Client: The target is a chorismate mutase domain-containing protein from Methanomicrobiales.

Target sequence: MSITEIREEIARVDMEILELIRKRQSLAGMMAQEKIRAGRPPVDPDQRDQVIARAVDVAVEAGIDPSGIKEIFSRLVLMSEQKQRGCMGDGNLP

Starting antibody Fv: VH: QVQLVQSGAEVKKPGSSVKVSCKASGYTFKYSGMHWVRQAPGQGLEWMGVIDINDGETDYNQRFKGRVTITADESTSTAYMELSSLRSEDTAVYYCARDYMGLNIMDYWGQGTLVTVSS VL: DIVMTQTPLSLSVTPGQPASISCRSSRSLLSKFGDLLLHWYLQKPGQSPQLLIYKASNRFIGVPDRFSGSGSGTDFTLKISRVEAEDVGVYYCSQDLDGLITFGQGTKLEIK

Consultant: All structures and binding effects here are computed predictions, with no experimental test behind them.

Client: Numbering each chain sequentially, with HC for heavy and LC for light, what does HC T28E + HC M101Y do in the first round?

Consultant: It is predicted to weaken binding greatly. HC Thr28 in CDR-H1 hydrogen-bonds to target Asp57, while HC Met101 in CDR-H3 rests against target Arg54 and Val58. Glutamate could repel the aspartate, and tyrosine may fit poorly where flexible methionine sits, but the variant has no reliable pose to confirm either idea. The starting design remains the current lead.

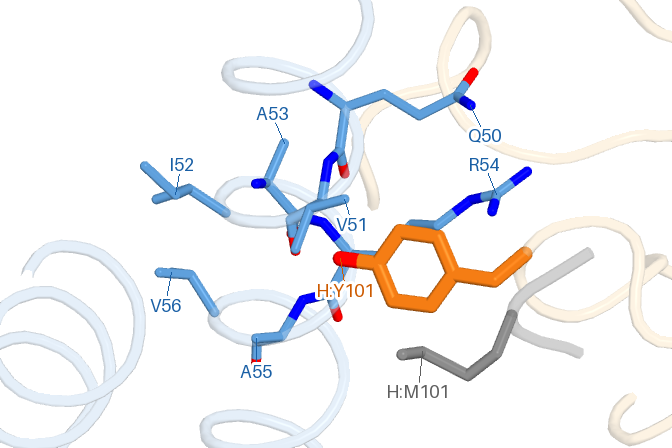
HC M101Y is overlaid on the earlier pose near target Gln50, Ala53 and Arg54, with the old side chain gray, the new one orange and target residues blue. Only one of the repeated predictions is pictured each time, with dashes for its possible hydrogen bonds; only those that persist from model to model count as bonds in the text.

Client: What about HC G102L + HC Y108T?

Consultant: The predicted effect is negative. In CDR-H3, HC Gly102 only grazes target Arg54, as HC Tyr108 does target Glu61. Such marginal contacts explain little, and the new side chains cannot be placed with confidence. The loop may depend on glycine's small size or flexibility.

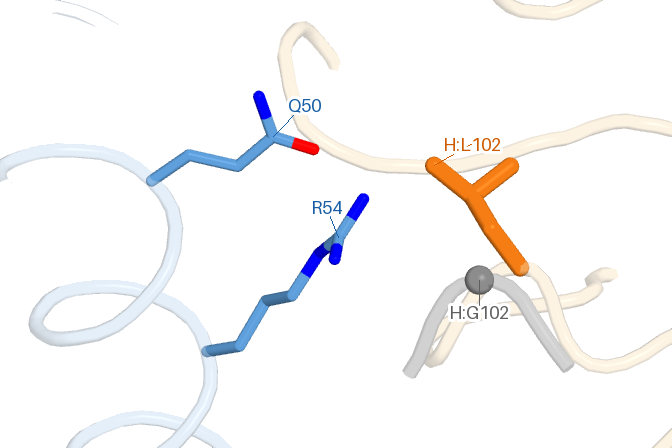
HC G102L is shown with target Gln50 and Arg54.

Client: How does HC R98H + HC Y108S fare?

Consultant: This variant is predicted to bind far more weakly. HC Arg98, at the base of CDR-H3, forms a salt bridge with target Glu61. Histidine is shorter and mostly uncharged, so it probably loses that bridge. The new pose is uncertain, however, and removing the HC Tyr108 ring may also matter.

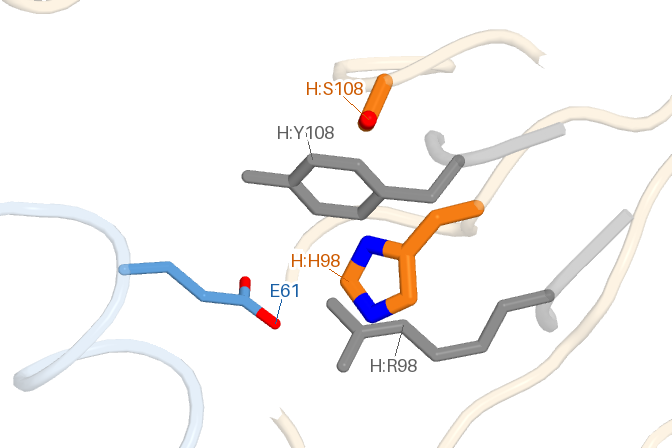
HC R98H + HC Y108S is shown with target Glu61.

Client: And HC Y31F + LC I61V?

Consultant: Together they are predicted to be strongly deleterious. HC Tyr31 in CDR-H1 lies against target Asp49, Gln50 and Ala53 and has a backbone hydrogen bond with target Arg54. LC Ile61 in CDR-L2 contacts target Ala62. Only a hydroxyl and a methyl group are removed, yet no dependable pose emerges, and their effects cannot be separated.

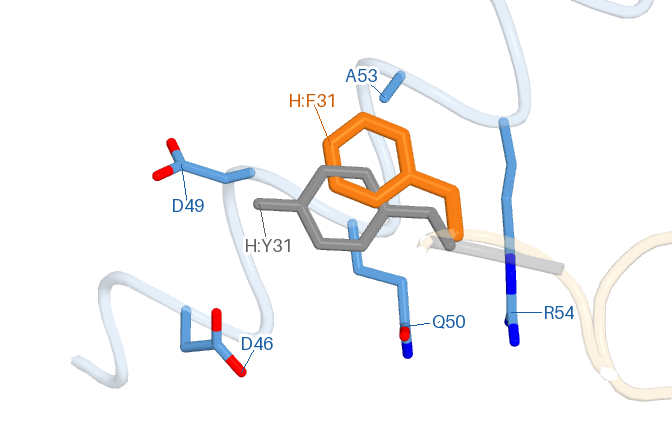
HC Y31F is overlaid on the earlier pose beside target Asp46, Asp49, Gln50, Ala53 and Arg54.

Client: What happens with HC G33F + LC K32E?

Consultant: It is predicted to bind worse. Neither HC Gly33 in CDR-H1 nor LC Lys32 in CDR-L1 touches the target consistently, and the variant's placement is unclear, so contacts offer no explanation. Added bulk or a reversed charge might disturb the loops indirectly.

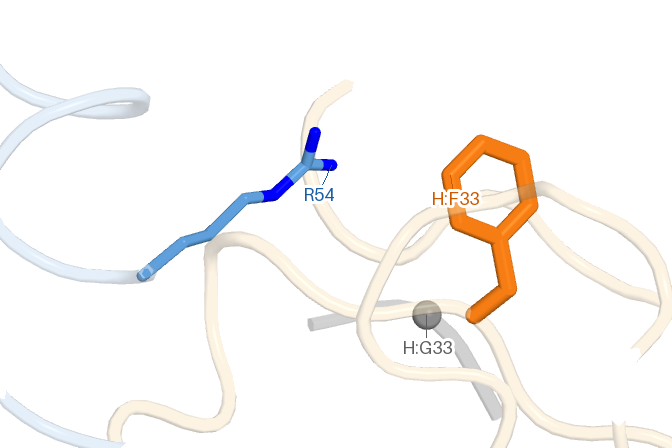
HC G33F is shown with target Arg54.

Client: What does the round with HC N54Y + HC G102D give?

Consultant: The predicted effect is strongly negative. HC Asn54 in CDR-H2 hydrogen-bonds to target Asp46, a geometry that the much larger tyrosine may not reproduce. Aspartate at HC 102 could in principle attract target Arg54, but it also takes away glycine's freedom. Without a trustworthy pose, either change could be responsible.

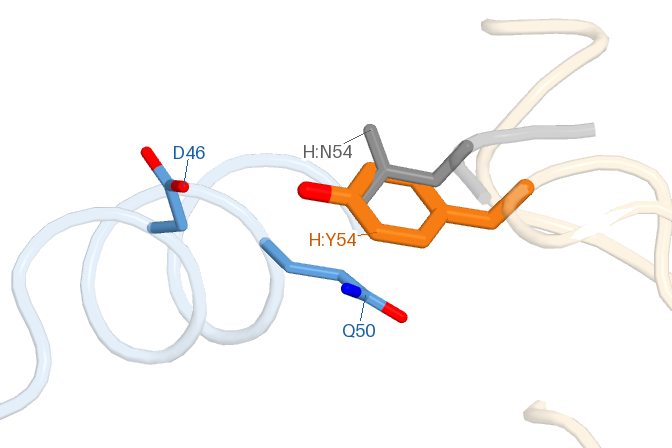
HC N54Y is shown with target Asp46 and Gln50.

Client: How about HC N104K + LC I61M?

Consultant: This pair is predicted to bind more tightly, and both changes enter the current lead. Where LC Ile61 contacts target Ala62, LC Met61 lies against both Ala62 and Glu61, plausibly because its unbranched side chain reaches farther. HC 104 in CDR-H3 has no persistent target contact as either asparagine or lysine. The contacts point toward methionine, though added positive charge might also suit this acidic surface.

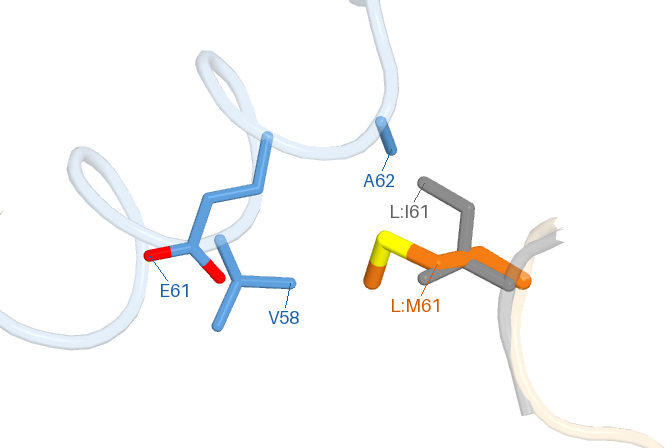
LC I61M is shown with target Val58, Glu61 and Ala62.

Client: What comes of HC Y31N + HC M101W?

Consultant: It is predicted to bind far worse than the current lead. There, HC Tyr31 covers target Asp49, Gln50 and Ala53, while HC Met101 contacts target Arg54 and Val58 and makes a backbone hydrogen bond with that arginine. Asparagine offers less packing surface and tryptophan may crowd the helix, although the variant's arrangement is too uncertain to tell.

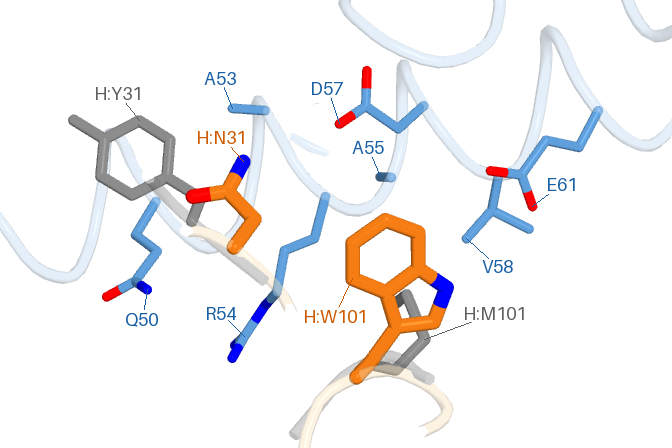
HC Y31N + HC M101W is shown with target residues including Gln50, Ala53, Arg54 and Val58.

Client: And HC Y31F + HC G102Y?

Consultant: These changes are predicted to weaken binding sharply. Phenylalanine keeps the ring that meets target Asp49, Gln50 and Ala53 but lacks the hydroxyl, while HC Tyr102 adds bulk where glycine skims target Arg54. No convincing pose results. Both variants with HC Phe31 lose heavily, suggesting that the hydroxyl matters, but each carries a second change.

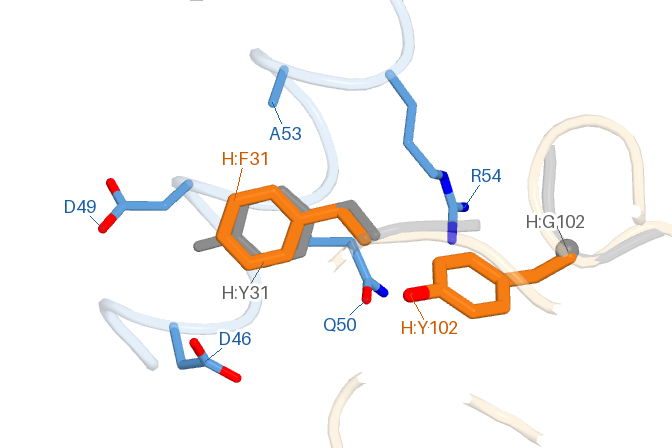
HC Y31F + HC G102Y is overlaid on the earlier pose near target Asp46, Asp49, Gln50, Ala53 and Arg54.

Client: What does HC T28N do alone?

Consultant: It is predicted to be roughly neutral, so HC Thr28 stays. Asparagine preserves the hydrogen bonding to target Asp57, including the backbone bond, and adds contact with target Ala53 to no evident benefit. Either small, uncharged polar side chain seems to suit the aspartate.

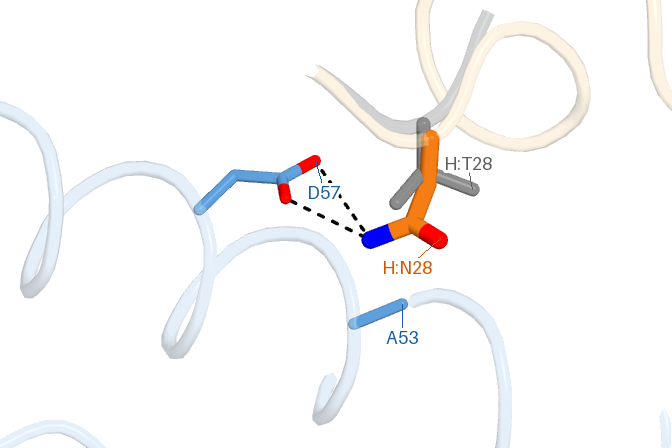
HC T28N is shown with target Ala53 and Asp57.

Client: And LC D35N?

Consultant: Predicted binding is about the same, and the change is not adopted in this round. LC Asp35 in CDR-L1 just brushes target Lys23, and asparagine has no stable target contact. The negative charge apparently contributes little there.

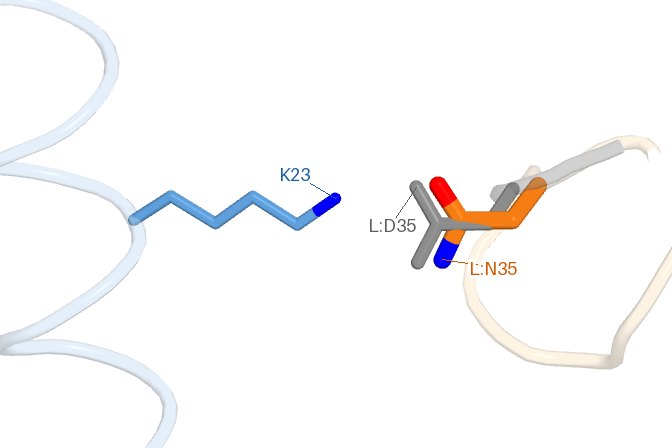
LC D35N is shown with target Lys23.

Client: How does HC N54Y + LC M61I compare?

Consultant: The combination is predicted to be highly deleterious. It replaces the asparagine that bonds to target Asp46 and reverts the methionine that spans target Glu61 and Ala62, leaving no well-defined pose. Both variants with HC Tyr54 fare very poorly, which fits a need for a compact polar residue, though neither isolates it.

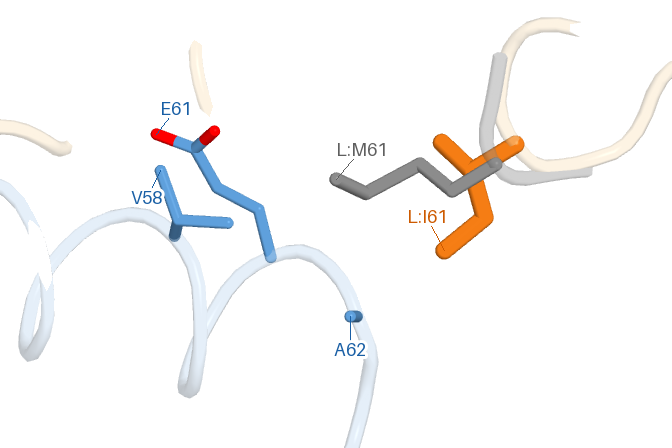
LC M61I is shown with target Val58, Glu61 and Ala62.

Client: What is the effect of HC D107S?

Consultant: It is predicted to strengthen binding greatly and joins the current lead. HC Asp107 in CDR-H3 sits close to target Glu61, putting two negative charges together. Serine is uncharged and makes no lasting target contact, so the gain probably comes from relieving repulsion. This single change shows that an interface can improve without the new residue forming a contact.

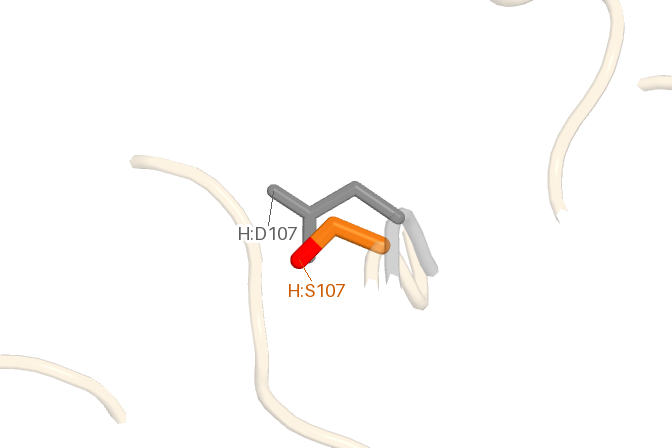
HC D107S is shown with no target residue close enough to be drawn.

Client: What about HC Y108L + LC D35N?

Consultant: The predicted effect is positive, and both changes are carried forward. HC Tyr108 has only a glancing contact with target Glu61, and leucine has no consistent one. LC 35 has none before or after, so contacts do not explain the gain. The earlier neutral result for LC D35N makes leucine the likelier contributor, but that comparison predates HC D107S.

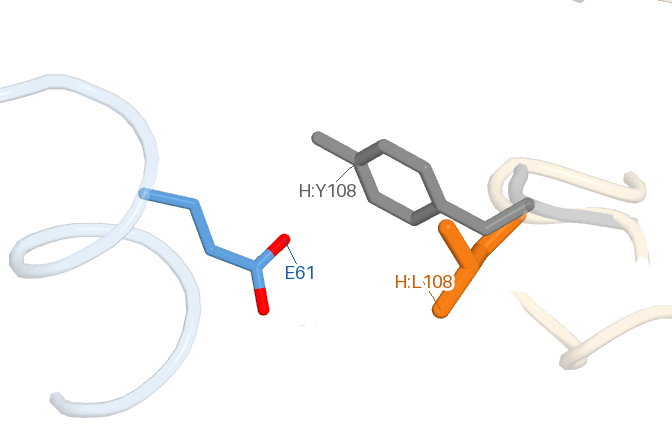
HC Y108L is shown with target Glu61.

Client: And HC R98Y?

Consultant: That variant is predicted to bind much more weakly, so HC Arg98 stays. Tyrosine cannot form arginine's salt bridge with target Glu61, and the complex no longer has a reliable pose. Because this change stands alone, it supports the inference from the histidine variant that a long, positive side chain is important here.

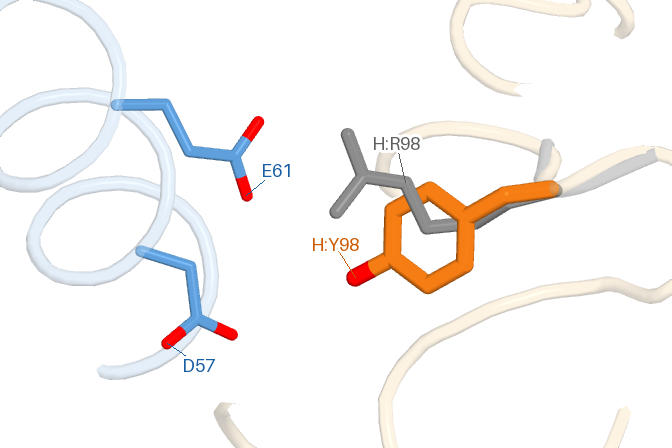
HC R98Y is overlaid on the earlier pose beside target Asp57 and Glu61.

Client: Which design is best overall?

Consultant: The one carrying HC N104K + HC D107S + HC Y108L + LC D35N + LC I61M. It is predicted to bind far better than the start, with moderate confidence in its modeled interface.

Its sequence is: VH: QVQLVQSGAEVKKPGSSVKVSCKASGYTFKYSGMHWVRQAPGQGLEWMGVIDINDGETDYNQRFKGRVTITADESTSTAYMELSSLRSEDTAVYYCARDYMGLKIMSLWGQGTLVTVSS VL: DIVMTQTPLSLSVTPGQPASISCRSSRSLLSKFGNLLLHWYLQKPGQSPQLLIYKASNRFMGVPDRFSGSGSGTDFTLKISRVEAEDVGVYYCSQDLDGLITFGQGTKLEIK

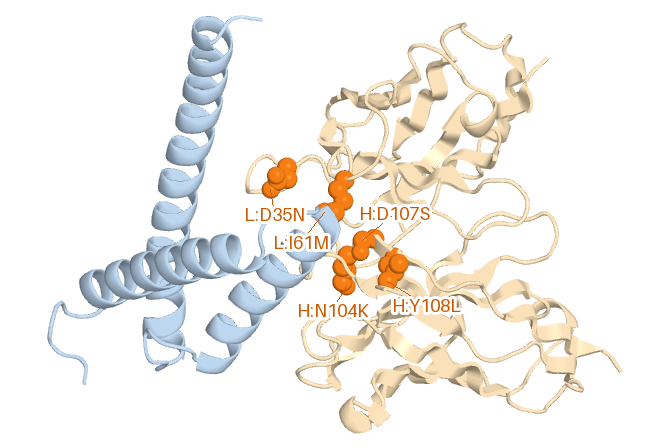
The whole final complex is shown with the target pale blue, the binder pale orange and side chains that differ from the start as orange spheres.

Client: What does this target want from a binder?

Consultant: The predictions favor matching the charge of its acidic helical surface, especially around target Glu61. The clearest evidence is for arginine at HC 98 to form the salt bridge, and uncharged serine in place of aspartate at HC 107.

They also favor compact polar partners for the target's aspartates: threonine or asparagine at HC 28 for Asp57, and asparagine at HC 54 for Asp46. HC Tyr31 lies across target Asp49, Gln50 and Ala53, and in the final model also hydrogen-bonds to Asp46.

For packing, flexible methionines appear to suit HC 101 against target Arg54 and LC 61 against target Glu61 and Ala62. LC Phe33 covers target Leu27 and Met30, and framework HC Val2 meets target Glu61, though neither is varied.

The predictions argue against losing the HC Arg98 bridge or placing acidic residues beside target Glu61. More tentatively, since the evidence comes from paired changes, they disfavor glutamate at HC 28, replacing HC Tyr31 or HC Gly102, and putting aromatic rings at HC 33, 54 or 101.